Interviewer: The target is the acyl carrier protein of Streptomyces coelicolor: MPSTADERQLLDELRDLLAATVEDLTVEEIGPDSSLQDDLGVDSLARLELVAAIEDRWQIEVPQEQADRLTTVRQIAAHLAEAVAAPAGGTA

The starting minibinder is: SNMTNREKVRLIRRLLGEATRDFVRAGPDGKVEDLADRFNAIMALALRLGYSEDDVLDSMEKQMRRAGVEPDDRREVMRLVRRELQ

Computed backbone of the complex, before any changes:
Amino acid sequence: MPSTADERQLLDELRDLLAATVEDLTVEEIGPDSSLQDDLGVDSLARLELVAAIEDRWQIEVPQEQADRLTTVRQIAAHLAEAVAAPAGGTA
Amino acid sequence: SNMTNREKVRLIRRLLGEATRDFVRAGPDGKVEDLADRFNAIMALALRLGYSEDDVLDSMEKQMRRAGVEPDDRREVMRLVRRELQ
């Protein structure tokens, strides 16, 4: 089970990454439970860029089914915390 | 070198943003038809790169809204873009 501190650190890193990916979006506007598309207006291509950036930065793959379910920064952080916690045998 | 998926989507988003900002910067001289023509060219590129129509249309609409393009202009641009896709 990932620690709260690990999840909080990833949450902060993801907020920074999202603000860097989407112009005119500030870290202060990004609540952990805000919907990327409905609350923050993140468009579909920006969401695809964010997923690709996450895969590149943390060297993981995010399956499309899982990516479709990740609508908030907290959900992304939780997924990422689990993926990082079990990295040795997970990459193909 | 070959472009990664990240570089491809970033290119498409940049082109959409540039077209939208040019339209806004033109103010009263901005023509809806010119923005739509640029969007159509970008759509063709995006489809060739494997992106879905719906994702690109969503990005067009949201980028125009974020840039402050008036609702009537956004509606007309999207009408012209959708017409070309038929």

Designer: Every structure and binding outcome here comes from computation rather than experiment.

Interviewer: What does changing binder Arg10 to Glu do to binding?

Designer: Decline, predicted to be large. Arg10, in helix 1, forms a salt bridge with target Glu49. The mutant has no reliable pose, plausibly because like charges now face each other.

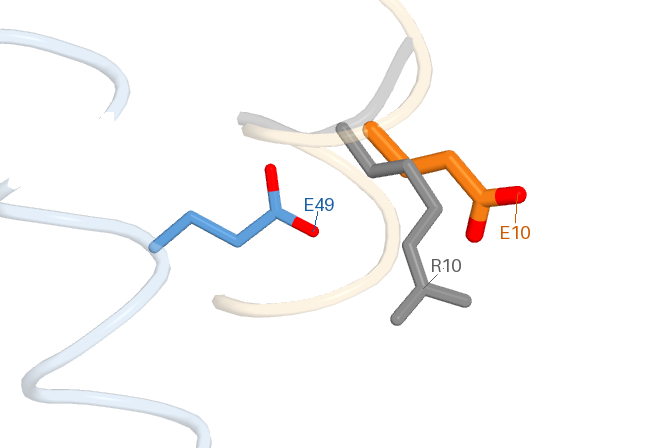
Arg10 to Glu near target Glu49, overlaid on the earlier pose, with the old side chain gray, the new one orange and the target blue. The close-ups each come from a single predicted structure, whose polar contacts are dashed; the description keeps to bonds found in a majority of the models.

Interviewer: Does Arg6 to Leu disrupt the binder's association with the target?

Designer: No, predicted association is promoted. This helix 1 position gives up a salt bridge to target Asp56 but still rests against Ala52 and Ala53, a nonpolar patch that probably suits leucine. This becomes the baseline, the design that subsequent mutants build on and are compared with.

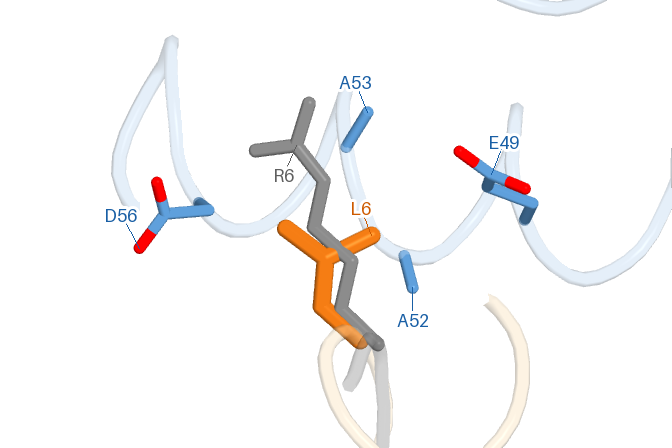
Arg6 to Leu, with target Glu49, Ala52, Ala53 and Asp56.

Interviewer: Would ordering Arg13 to Leu give me a better binder?

Designer: No, a worse one is predicted. Arg13, in helix 1, hydrogen-bonds to the target's Thr21 backbone, pairs with Glu49 and lies across Leu45 and Ala46. Leucine still touches Leu45 and Glu49 but cannot supply the polar bonds.

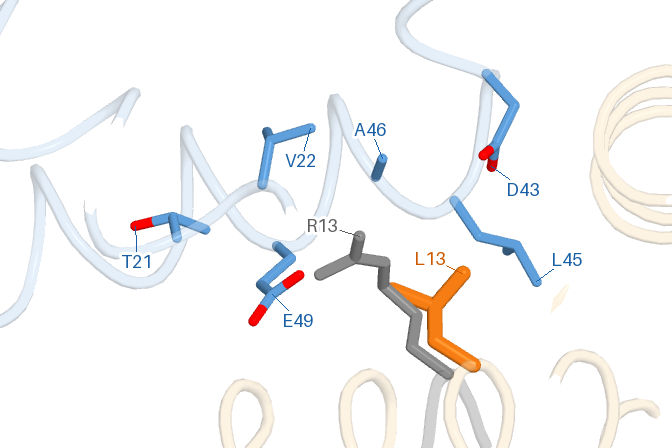
Arg13 to Leu, with target Thr21, Leu45, Ala46 and Glu49.

Interviewer: Estimate whether Leu6 to Val, Arg10 to Gly and Asp58 to Pro together improve, impair or maintain binding.

Designer: They likely impair it severely, and no dependable pose emerges. Glycine removes the bridge to target Glu49, and proline removes the helix 3 aspartate that hydrogen-bonds to target Ser44. Both can also destabilize helices, but no single replacement can be blamed.

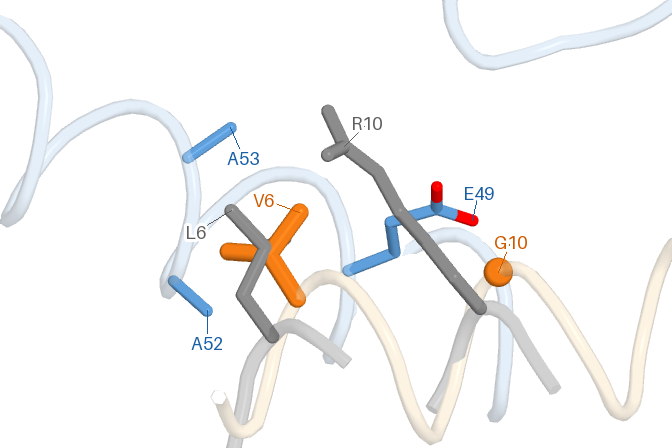
Leu6 to Val and Arg10 to Gly, with target Glu49, Ala52 and Ala53.

Interviewer: Sum up the binding consequence of Val56 to Glu.

Designer: A steep predicted decline. Val56, in helix 3, only grazes target Leu45, yet the mutant has no convincing pose. A charge may be poorly tolerated beside that leucine, or may upset the binder's own packing.

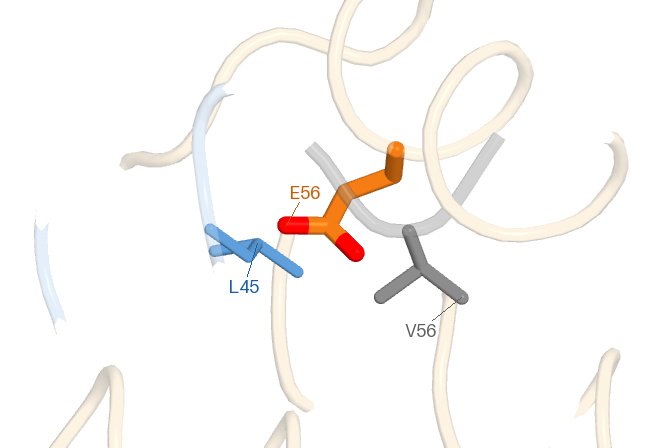
Val56 to Glu, with target Leu45.

Interviewer: Does combining Arg13 to Val, Tyr51 to Ala and Asp55 to Leu disrupt association?

Designer: Yes, modelled association weakens, and the binder sits differently. Val13 lacks arginine's polar bonds and meets target Glu49, Ala52 and Ala53. The binder's loop residue 51 loses target Leu48, while residue 55, in helix 3, moves from target Ser44 to Leu45. Their effects cannot be separated.

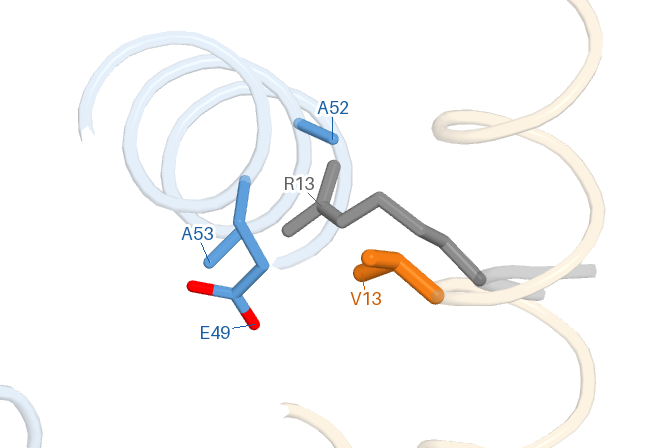
Arg13 to Val, with target Glu49, Ala52 and Ala53 and the old binder overlaid on the new pose.

Interviewer: Would Ser59 to His give me a better binder than the baseline?

Designer: No, a far worse one is expected. Ser59, in helix 3, hydrogen-bonds to target Asp43 and the Leu45 backbone. Histidine keeps the Asp43 bond but loses the backbone one, and binder Asp58 ends up near the like-charged Asp43. The ring may be too bulky here.

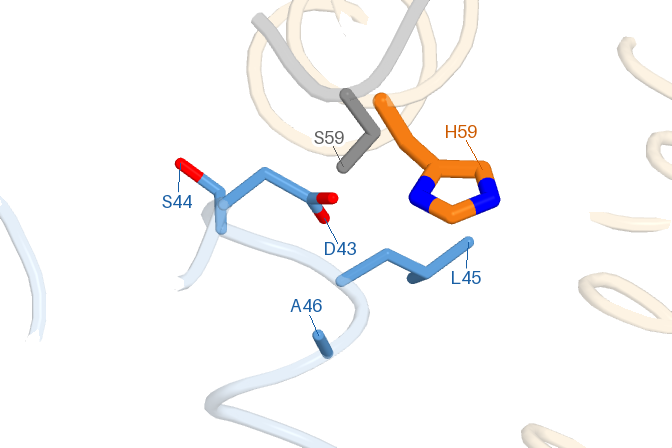
Ser59 to His, with target Asp43, Ser44, Leu45 and Ala46.

Interviewer: What is your estimate for Val9 to Met?

Designer: It likely impairs binding greatly. Val9, in helix 1, nestles against target Leu45 and Glu49. The mutant cannot be placed with confidence, perhaps because the longer side chain lacks room.

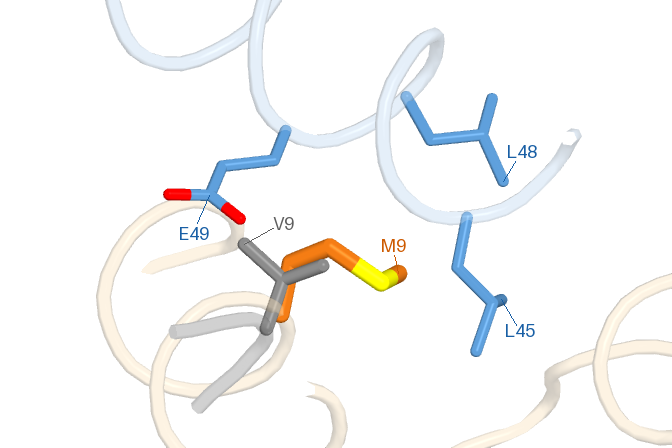
Val9 to Met, with target Leu45, Leu48 and Glu49.

Interviewer: Give me a word for Arg13 to Met, Asp34 to Ser and Tyr51 to Phe together.

Designer: Decline, as predicted binding goes. Met13 retains target Leu45 and Ala46 but loses Thr21 and Glu49. Phe51 touches target Leu45 as well as Leu48, and binder position 34, in helix 2, has no lasting contact either way. The lost polar bonds are a possible cause, though this mutant doesn't isolate them.

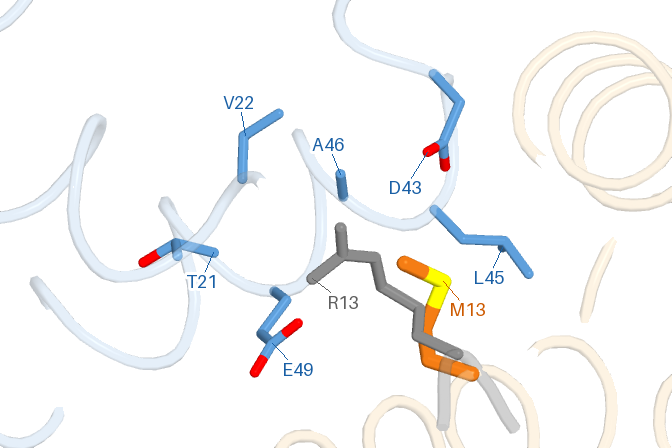
Arg13 to Met, with target Thr21, Leu45, Ala46 and Glu49.

Interviewer: Does Lys62 to Gly disrupt association?

Designer: No, computed association is promoted, making this the baseline. Lys62, in helix 3, leans on target Asp43, which glycine hardly reaches, and binder Arg66 gains contact with target Val22. Removing bulk may let neighbors settle, though the contacts explain little here.

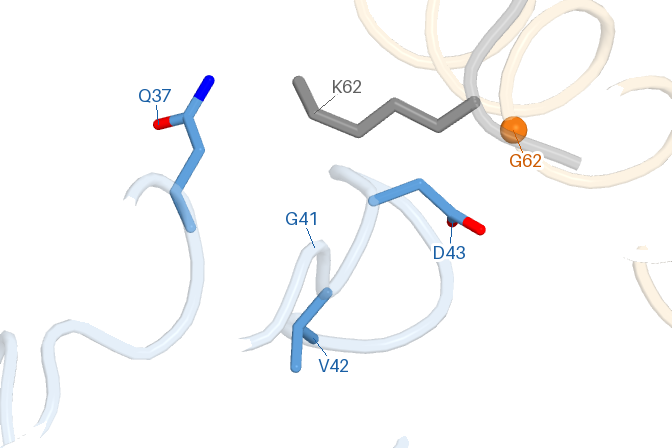
Lys62 to Gly, with target Gln37, Gly41, Val42 and Asp43.

Interviewer: Would ordering Arg10 to Ala, Ser59 to Ala and Arg66 to Leu together get me a better binder?

Designer: No, a worse one, by prediction. Ala10 loses the bridge to target Glu49, and Ala59 the hydrogen bonds to target Asp43 and Leu45. In helix 3, Arg66 bonds to the target backbone at Leu40 and Gly41, whereas leucine merely touches target Asp24. Any of these losses could contribute.

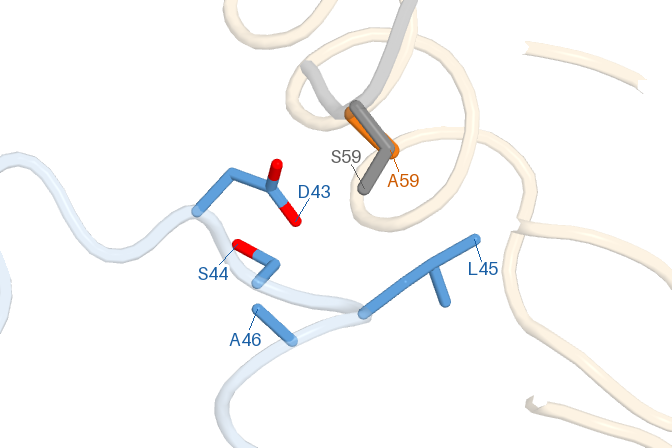
Ser59 to Ala, with target Asp43, Ser44, Leu45 and Ala46.

Interviewer: Does Arg13 to Trp improve, impair or maintain binding?

Designer: It likely impairs it badly. Tryptophan hydrogen-bonds to target Asp43 and still touches Leu45, but that apparently cannot make up for the bonds to Glu49 and Thr21. Binder Arg66 also loses target Val22.

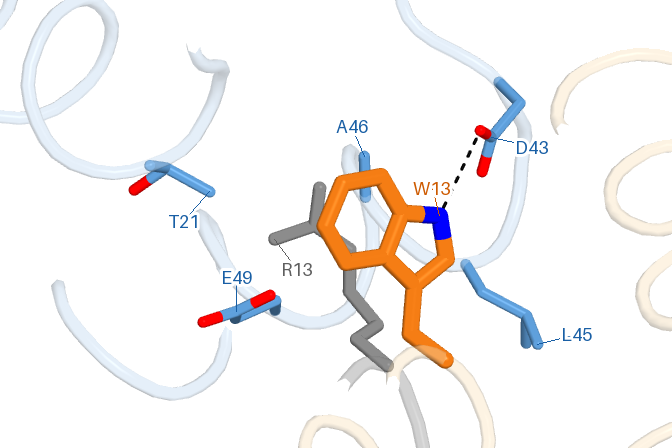
Arg13 to Trp, with target Thr21, Asp43, Leu45 and Glu49.

Interviewer: What is the binding consequence of Ile12 to Val?

Designer: None, or nearly none, is predicted. Either side chain reaches target Leu45 from helix 1, and binder Tyr51 now touches that leucine too. The baseline keeps isoleucine.

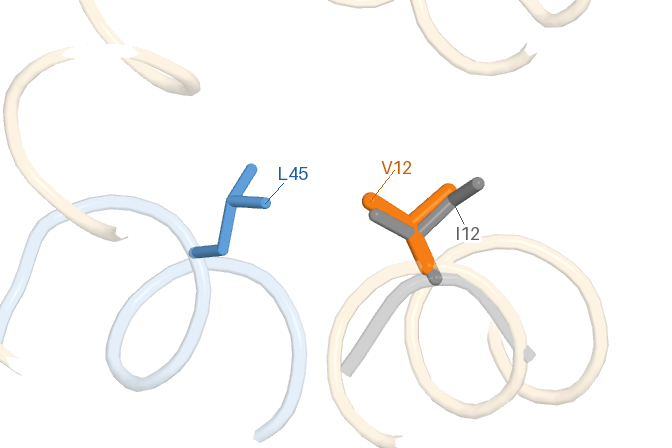
Ile12 to Val, with target Leu45.

Interviewer: Does Ile12 to Lys disrupt association?

Designer: Yes, predicted association is severely disrupted, leaving no trustworthy pose. Burying a charge against target Leu45 is probably costly, whereas the nonpolar valine is tolerated.

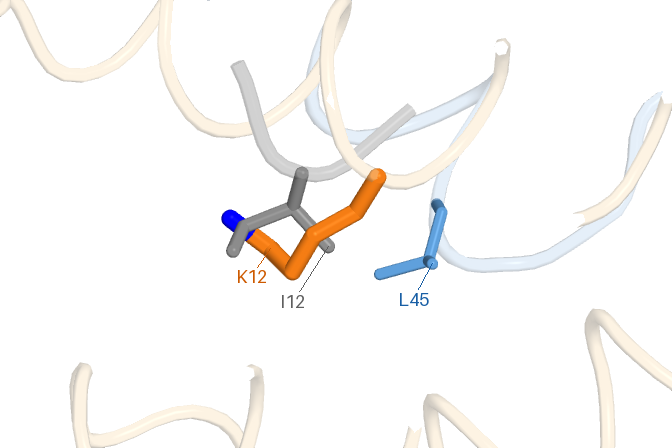
Ile12 to Lys, with target Leu45.

Interviewer: Would Asn5 to Lys, Ile12 to Val and Asp34 to Glu together give me a better binder?

Designer: Yes, a better one is predicted, and all three enter the baseline. Asn5, in helix 1, has no persistent contact, but lysine touches target Ala52 and forms a salt bridge with Glu55. Val12 keeps target Leu45, and binder Glu34 makes no stable contact. Since Val12 alone changes little, the new bridge is a plausible explanation, though Lys5 is not isolated.

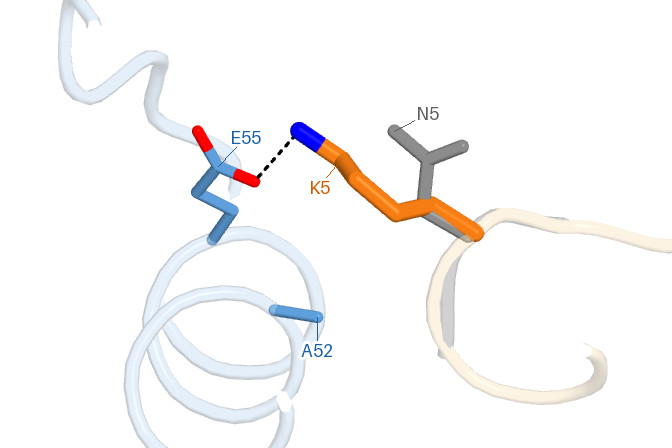
Asn5 to Lys, with target Ala52 and Glu55.

Interviewer: Estimate the effect of Lys31 to Glu.

Designer: It likely maintains binding. Neither residue engages the target from this binder loop, which may be why reversing the charge matters little. The baseline keeps lysine.

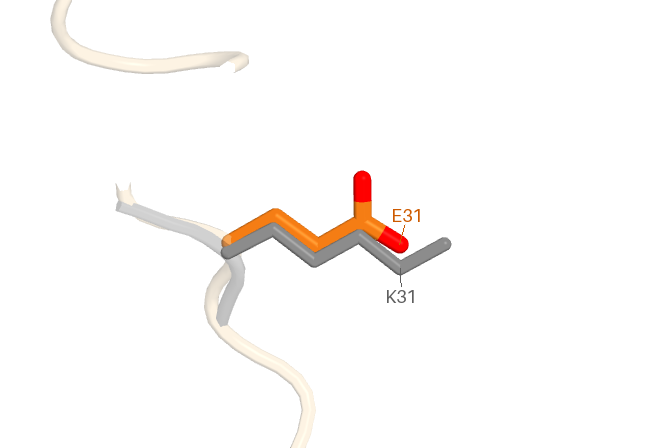
Lys31 to Glu, with no target residue near enough to draw.

Interviewer: And a verdict on Asp58 to Ala?

Designer: Decline, in modelled binding. Asp58 hydrogen-bonds to the side chain and backbone of target Ser44, while alanine only brushes Asp43 and Ser44. Binder Ser59 also loses its bond to the target's Leu45 backbone, suggesting that Asp58 helps position its neighbor.

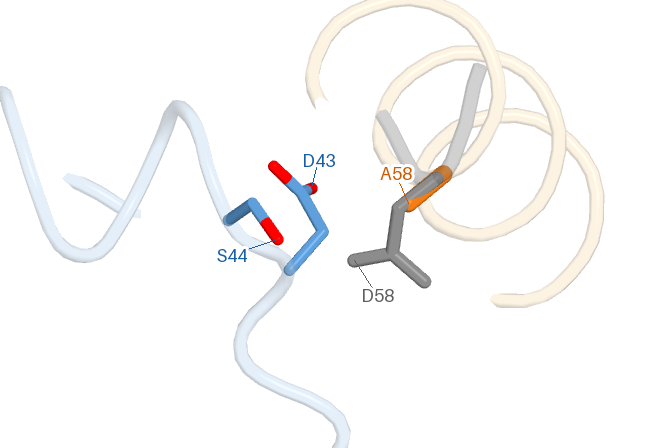
Asp58 to Ala, with target Asp43 and Ser44.

Interviewer: Does Arg13 to Met alone disrupt association?

Designer: Yes, it is predicted to. Methionine covers target Leu45 and Ala46 but forfeits the Glu49 bridge and the Thr21 hydrogen bond. Every replacement at binder position 13 shares those losses, so nonpolar contact alone seems insufficient.

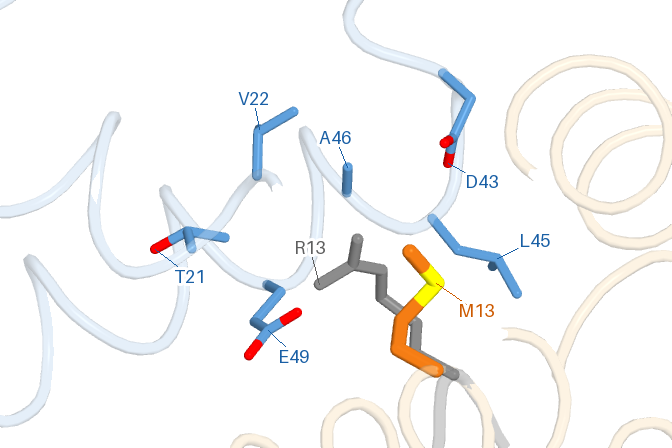
Arg13 to Met, with target Thr21, Leu45, Ala46 and Glu49.

Interviewer: Would ordering Ser59 to Arg give me a better binder than I have now?

Designer: No, a far worse one is expected, with no credible pose. Arginine could in principle pair with target Asp43, but like histidine it is probably too large for the space where serine bonds to Asp43 and the Leu45 backbone.

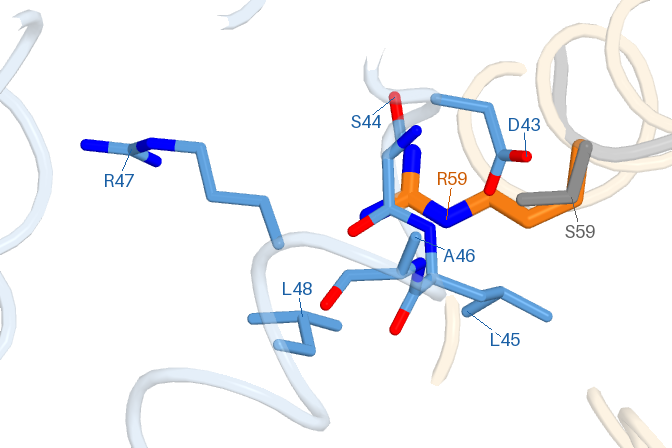
Ser59 to Arg, overlaid on the earlier pose, with target Asp43 through Leu48.

Interviewer: Which design comes out best overall?

Designer: The one carrying Asn5 to Lys, Arg6 to Leu, Ile12 to Val, Asp34 to Glu and Lys62 to Gly. It is predicted to bind far better than the start, with a confidently modelled interface.

Its sequence is: SNMTKLEKVRLVRRLLGEATRDFVRAGPDGKVEELADRFNAIMALALRLGYSEDDVLDSMEGQMRRAGVEPDDRREVMRLVRRELQ

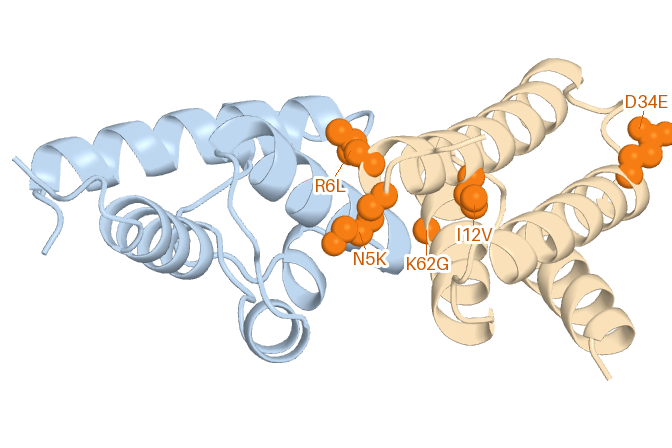
The final complex, with the target pale blue, the binder pale orange and side chains that differ from the start as orange spheres.

Interviewer: What does this target want from a binder?

Designer: The predictions favor a nonpolar center bordered by polar bonds. Target Leu45 is met by the binder's compact Val9, valine or isoleucine at 12, and the ring of Tyr51, while binder Leu6 covers target Ala52 and Ala53. Positive side chains meet the target's acids: binder Arg10 and Arg13 with Glu49, Lys5 with Glu55, and the untested Arg21 with Glu23. Arg13 and Arg66 also hydrogen-bond to the target backbone. On helix 3, short polar Asp58 and Ser59 suit target Asp43 through Leu45, and glycine is favored over lysine at 62.

The predictions disfavor replacing Arg13, reversing the charge at 10, removing Asp58's hydrogen bonds, adding bulk at 9 or 59, and placing a charge at 12 or 56, beside target Leu45.